Substitutions in a nanobody designed against an acylphosphatase

The target was an acylphosphatase from Oligoflexus.

Target sequence: MGKVAKRYYFKGRVQGVGFRYHTHSIAAAFPVQGFVQNLPDGRVEMHAEGEEEVLAALVEAIQDRFTGYIHSYEVQDVTALQLKGFEIRR

Starting nanobody, numbered sequentially along the chain: QVQLQESGGGLVQAGGSLRLSCAVSGIPVSLILNYWYRQAPGKQRELVAIIFLGGSTYYADSAKGRFTISRDNTKNTVYLQMDNLKPEDTAVYYCNAVYLFNSYWGQGTQVTVSS

In silico complex, binder last:
């Protein structure tokens, strides 16, 4: 029972720079499910399900890959959607 | 140009230890996100450990408590210390570096753990 679901909202130079593509590639290395998509307000939303330690490592890998691009992010605990993979949504 | 060279693999008895090295040239190790992966015969390549830019670490469940990733900025080298080795740890181990959206791989080093 260690699995949680979280929603992340990344702000900064995060659209038009391959953010969703690289995030998908990074997430593939972790035991996580979820999705990533652009929001109309310029943010990128990521939904991720997995153990809390794993989600923390995923976010740290994303921040390291995008050093200088992410200005801030917000995180919310959410209800799991029980997704089977990690996908890019439009 | 960025190059990675793994070393330190070999044959070891179960319960033994090995230290893998990944010598990095072309870029300081302090600027890269370093991964260790492994691939056993007939299996998919799997993540073993990460060392992040800030020095924090992550381990896959199969490595937790037995393996330690570290780096030495003066030798420009990343290490994977592997203790209490088991036959299921037998694989080719690969060093991977990520820098400026590019991914660089070493050639791999074979680790064989006999029972």
């Amino acid at each position: 029972m260690g699995k949680v679901a979280k929603r992340y909202y990344f702000k900064g130079r995060v659209q038009g720079v391959g953010f969703r593509y690289h995030t998908h590639s990074i997430a593939a290395a972790f035991p996580v499910q979820g999705f990533v998509q652009n929001l109309p307000d310029g943010r990128v939303e990521m939904h991720a399900e997995g153990e809390e330690e794993v989600l923390a490592a995923l976010v740290e890998a994303i921040q390291d890959r995008f050093t200088g691009y992410i200005h801030s992010y917000e995180v919310q605990d959410v209800t799991a959607l029980q997704l089977k993979g990690f996908e890019i949504r439009r | 140009q960025v190059q990675l060279q793994e070393s330190g693999g070999g044959l070891v008895q179960a319960g033994g230890s090995l230290r893998l090295s990944c010598a990095v040239s072309g870029i300081p190790v302090s600027l890269i996100l370093n991964y260790w992966y492994r691939q056993a015969p007939g299996k998919q390549r799997e993540l073993v450990a990460i060392i992040f830019l800030g020095g924090s670490t992550y381990y896959a469940d199969s490595a937790k408590g037995r393996f330690t990733i570290s780096r030495d900025n003066t030798k420009n080298t990343v290490y994977l210390q592997m203790d209490n080795l088991k036959p299921e740890d037998t694989a080719v181990y690969y060093c991977n570096a990520v820098y400026l959206f590019n991914s660089y791989w070493g050639q791999g080093t074979q680790v064989t753990v006999s029972s």

All structures and outcomes described here are computed predictions, and none has been checked by experiment.

The first trial combined S56H and Y58M in the binder's CDR2 and was predicted to be highly damaging. S56 had hydrogen-bonded to target E60, while Y58 had rested against target F30, V54 and A57. The variant could not be placed reliably on the target. Losing the ring from that hydrophobic patch may have mattered, although the histidine could also have contributed.

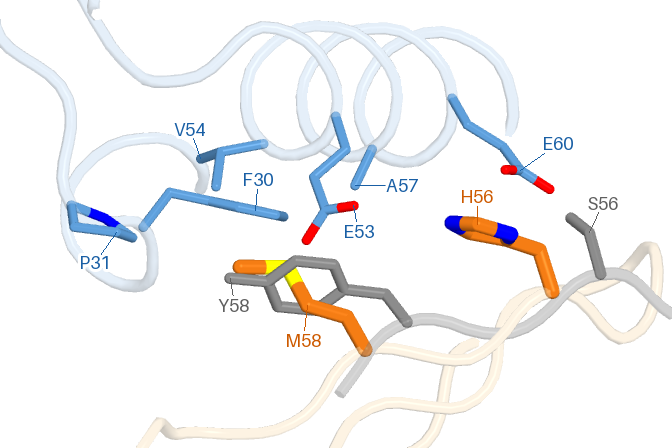
S56H and Y58M near target F30, V54, A57 and E60, with old side chains gray, new ones orange and target residues blue. These views use one predicted model apiece and draw its polar contacts as dashes; the discussion ignores those that don't recur across predictions.

I32L in CDR1, together with V98L in CDR3, was expected to reduce affinity. Binder position 32 had no lasting contact in either form. V98 had packed against target R65, which the longer leucine only grazed, and binder F52 lost its contact with target D64.

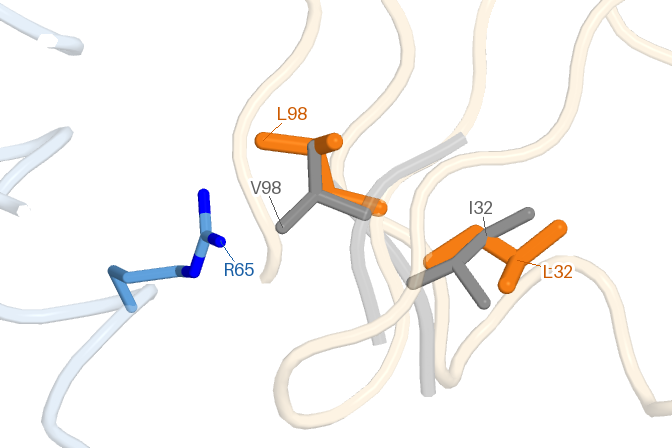
I32L and V98L, with target R65.

For the CDR2 pair F52Y and L53F, a large loss of affinity was predicted. F52 had lain along a target helix, across A57, E60, A61 and D64. L53 had touched target D64 and hydrogen-bonded to it through its backbone. No dependable binding arrangement emerged, perhaps because the added hydroxyl or the bulkier ring crowded the helix.

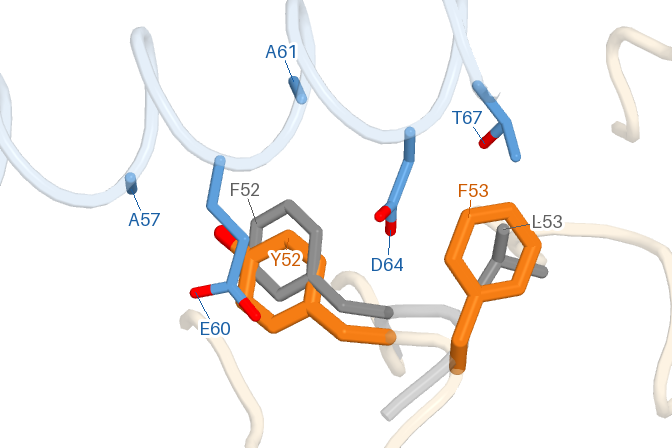
F52Y and L53F overlaid on the earlier pose, beside target A57, E60, A61 and D64.

The next trial made L33F, F52Q, L53T and F101W, a set predicted to be severely damaging. In CDR1, L33 had contacted target A61, and in CDR3, F101 had sat against target H22, R65, F66 and Y69. With hydrophobic side chains enlarged or made polar in all three loops, the pose became uncertain, and no single substitution could be blamed.

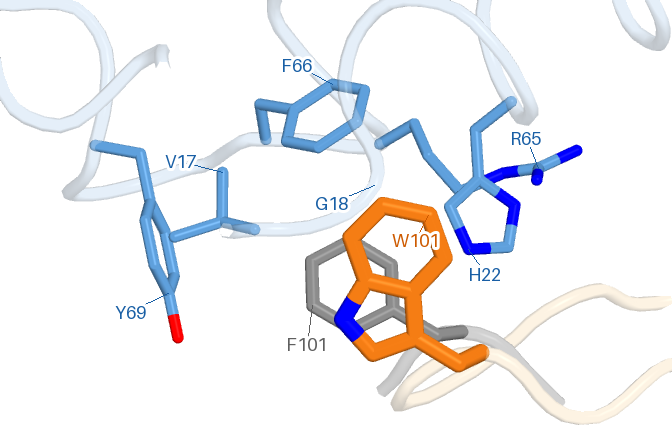
F101W overlaid on the earlier pose, near target H22, R65, F66 and Y69.

Y58I with F101Q was expected to reduce affinity sharply. The binder gave up one ring against target F30 and another against target F66 and Y69, and no convincing complex formed in the model. Neither a branched aliphatic group nor an amide offers the broad, flat face of an aromatic ring, which may explain the loss.

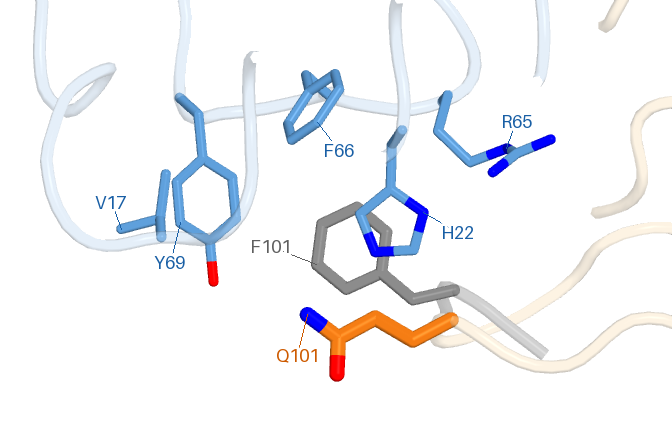
F101Q overlaid on the earlier pose, near target H22, R65, F66 and Y69.

The combination of L33K, L53D, S56A and F101V was predicted to do heavy damage. It put a charge where the binder had met target A61, brought an acid close to target D64, removed the hydroxyl that bonded to target E60 and shrank the CDR3 ring to a valine. Any of these could have left the binder without a well-defined pose.

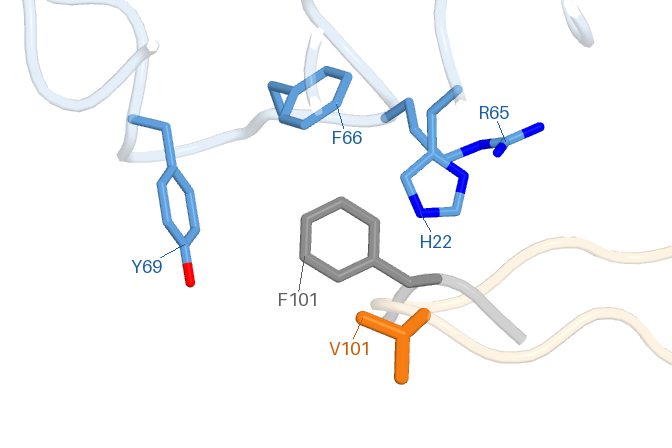
F101V overlaid on the earlier pose, near target H22, R65, F66 and Y69.

P28S in CDR1 and S103D in CDR3 were together expected to enhance affinity. Neither original residue had held a steady contact, nor did the new S28, but D103 formed a salt bridge with target R65. Binder L33 also gained contact with target D64, while F101 drew away from target R65. Charge pairing was the likeliest source of the gain, though it was not isolated. Both substitutions entered the working design, the best variant so far and the basis for the next trial.

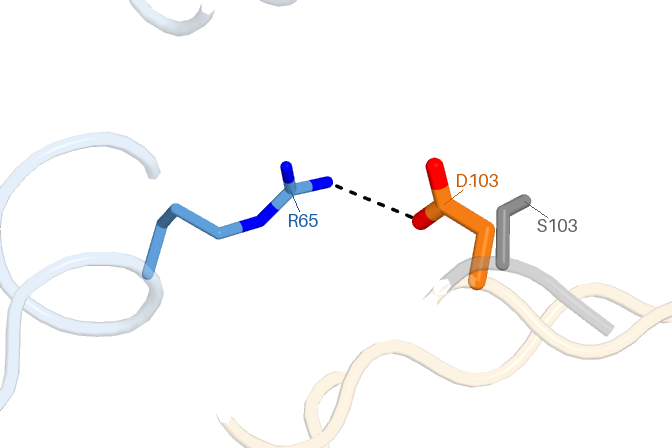
S103D, with target R65.

Adding V98E and N102D to CDR3 was predicted to be very damaging. V98 had packed on target R65, whereas N102 had no stable partner. Although acids might seem to suit an arginine, the variant found no reliable placement. Glutamate may have been a poor replacement for nonpolar packing, or the new charges may have repelled binder D103.

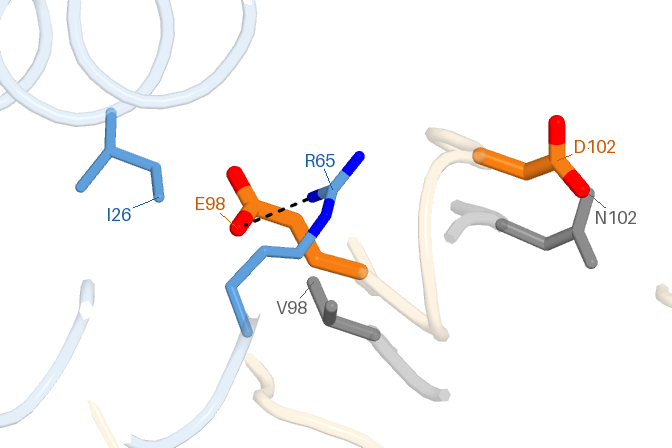
V98E and N102D, with target I26 and R65.

A steep fall in affinity was expected from F52I with D103G. The first substitution removed the ring spanning the target helix from A57 to D64, and the second removed the acid paired with target R65. The pose became unreliable. Since earlier designs had docked without that acid, the lost ring was the stronger suspect.

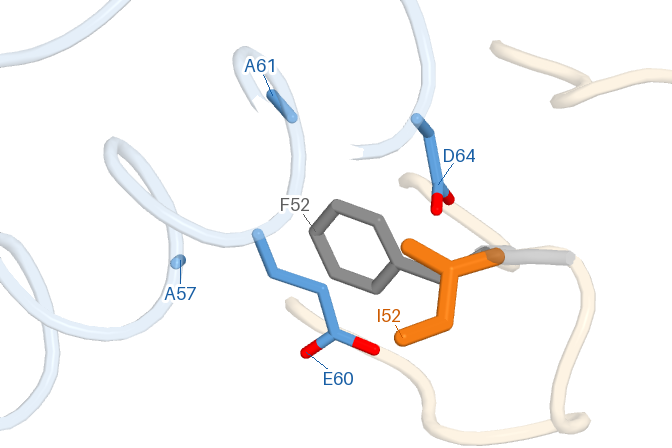
F52I overlaid on the earlier pose, beside target A57, E60, A61 and D64.

F101Y and D103Q were also predicted to be strongly damaging. F101 had been packing on target F66 and Y69, and tyrosine added a polar group to that ring. Glutamine could not preserve the salt bridge from D103 to target R65. The variant had no trustworthy pose, so the two effects could not be separated.

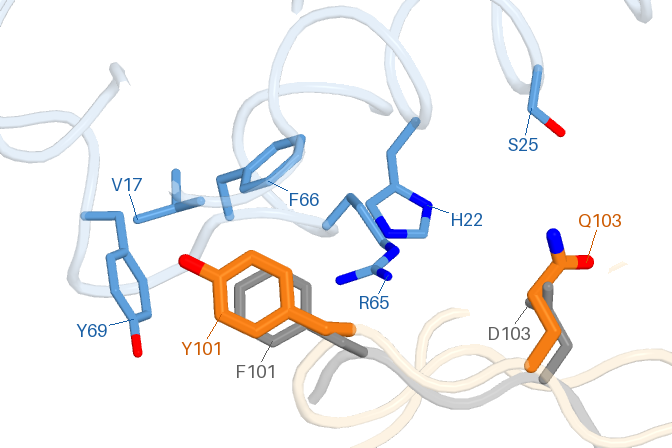
F101Y and D103Q near target H22, R65, F66 and Y69.

G54S, alone in CDR2, was predicted to be advantageous. The glycine had made no regular contact, but serine hydrogen-bonded to target E60, joining binder S56 on that residue. A carboxylate can accept several hydrogen bonds, so another small donor probably suited it well. S54 was kept in the working design.

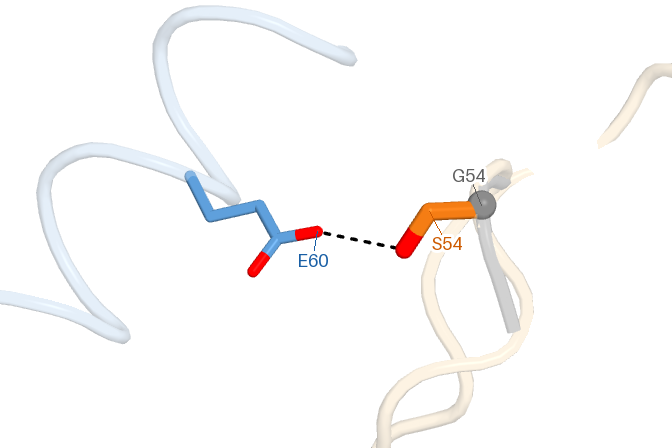
G54S, with target E60.

Pairing L53V with Y58N was expected to reduce affinity greatly. Valine shortened the side chain that had leaned on target D64, and asparagine put a small polar group where tyrosine had covered target F30, V54 and A57. No clear docking resulted, plausibly because hydrophobic contact was lost.

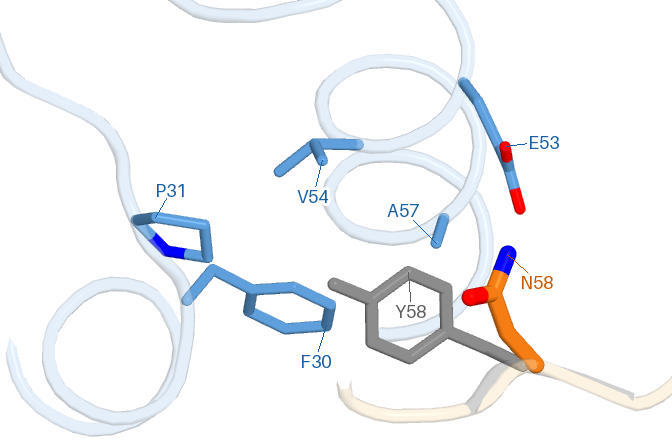
Y58N overlaid on the earlier pose, near target F30, V54 and A57.

L31R in CDR1 with N102D in CDR3 was predicted to be tolerated, leaving affinity about unchanged. Binder position 31 stayed clear of the target, and D102 lost the asparagine's faint contact with target R65. Elsewhere, binder L33 gained packing on target A61, and F101 on target H22. This tolerance suggested that V98E had been the main problem in the earlier acidic pair. The working design stayed as it was.

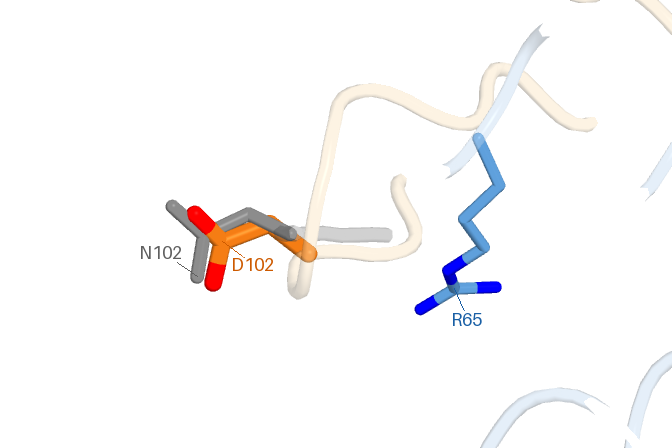
N102D, with target R65.

S54D, Y58K, F101W and N102K together were expected to cause a major drop in affinity. An acid replaced the serine bonded to target E60, and a lysine replaced the asparagine brushing target R65, so both risked repulsion between like charges. The binder also lost its ring on target F30 and enlarged the one against target F66 and Y69. Its position on the target became uncertain.

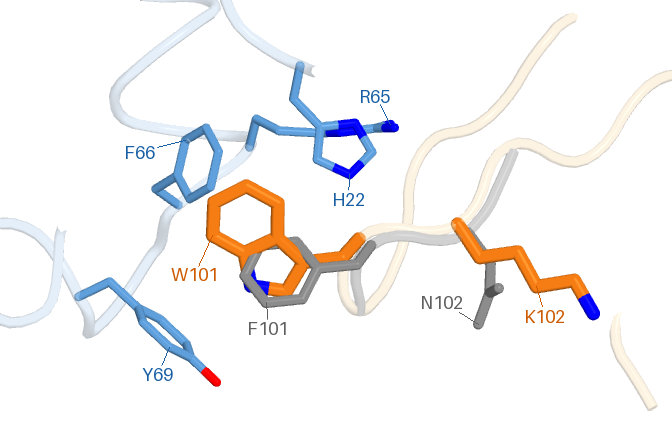
F101W and N102K overlaid on the earlier pose, near target H22, R65, F66 and Y69.

Enhanced affinity was predicted for N34T in CDR1 with S56N in CDR2. Binder position 34 made no persistent contact before or after, and N56 hydrogen-bonded to target E60 just as serine had. The amide may have offered better geometry, or threonine may have steadied the binder, but the contacts did not explain the gain. Both were carried into the working design.

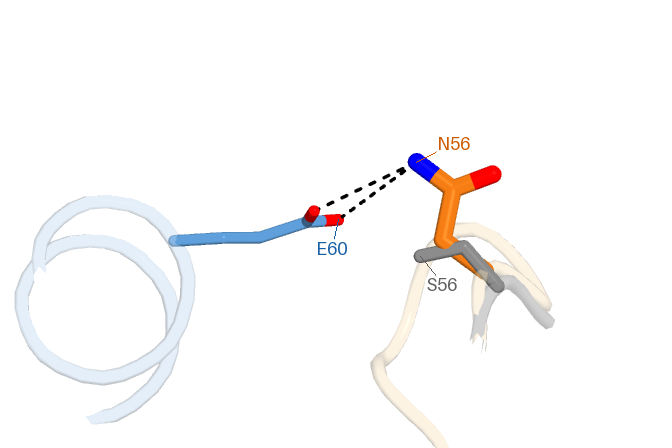
S56N, with target E60.

The CDR3 set V98L, L100P, N102D and D103S was expected to reduce affinity. This time L98 maintained packing on target R65, which D102 touched only lightly, as N102 had. P100 skimmed target R65, T67 and Y69, where leucine had made no steady contact. The clearest loss was the salt bridge from D103 to target R65, which the acid at position 102 did not replace.

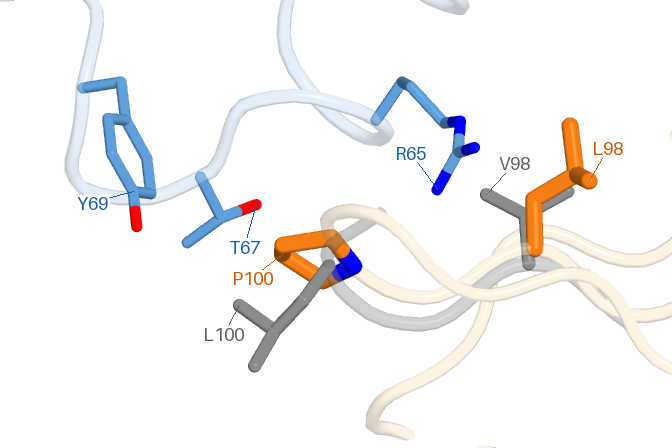
V98L and L100P, with target R65, T67 and Y69.

Y58D on its own was predicted to be severely damaging. A short, charged side chain replaced the ring on target F30, V54 and A57, not far from the acidic target E53, and no credible pose remained. Changing this position was therefore enough to disrupt the modelled complex. Every variant lacking Y58 had fared similarly, suggesting that the patch needed aromatic coverage.

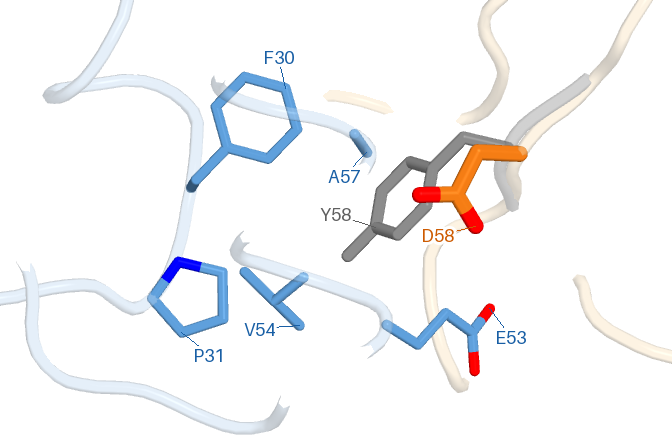
Y58D overlaid on the earlier pose, near target F30, E53, V54 and A57.

V29A and Y35W in CDR1, with Y99K and N102S in CDR3, were predicted to be advantageous. Y35 had only just reached target I26 and A61, whereas the larger tryptophan packed against target I26, A29, F30 and A61, apparently filling a hydrophobic space between helices. N102's light touch on target R65 became a backbone hydrogen bond with S102. K99 just reached that arginine, and binder position 29 stayed out of contact.

The neighbors shifted too. Binder L100 gained a backbone-to-backbone hydrogen bond with target R65, Y37 met target A29, and F52 regained target D64, while F101 lost target F66. The tryptophan and the new hydrogen bonds were both plausible contributors, and all four substitutions joined the working design.

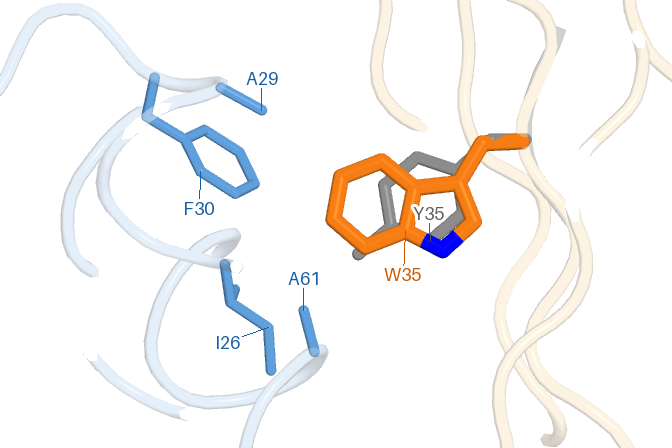
Y35W, with target I26, A29, F30 and A61.

That variant was the best overall, carrying P28S, V29A, N34T, Y35W, G54S, S56N, Y99K, N102S and S103D. Its interface was modelled with confidence, and its predicted affinity was far above that of the starting nanobody.

Final sequence: QVQLQESGGGLVQAGGSLRLSCAVSGISASLILTWWYRQAPGKQRELVAIIFLSGNTYYADSAKGRFTISRDNTKNTVYLQMDNLKPEDTAVYYCNAVKLFSDYWGQGTQVTVSS

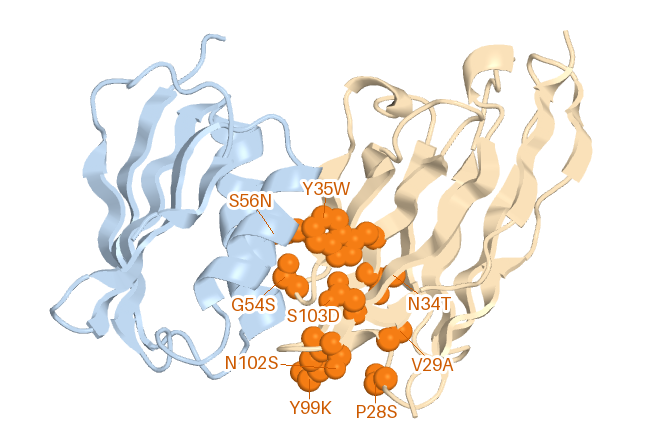
The final complex, with the target pale blue, the binder pale orange and side chains that differ from the start as orange spheres.

The predictions favored a binder that covered the target's hydrophobic surface with well-fitted side chains. These were tryptophan at binder position 35 against target I26, A29, F30 and A61, tyrosine at 58 on target F30, V54 and A57, and phenylalanine at 52 along the helix. Binder L33, Y37, L47, I50 and L53 supported them. In CDR3, L100 ended up against target F66 and Y69, and F101 against target V17 and Y69.

Around that core, the models preferred polar partners for the target's charges: the neutral donors S54 and N56 for target E60, the L53 backbone for target D64, and framework K64 for target E53. Target R65 was best served by an acid at binder position 103, valine at 98 and backbone hydrogen bonds involving 100 and 102.

The predictions argued most directly against replacing binder Y58. They also disfavored changing F52, L53, V98 or F101, removing the acid at 103, and placing like charges beside target E60, D64 or R65, though those warnings came only from combined substitutions.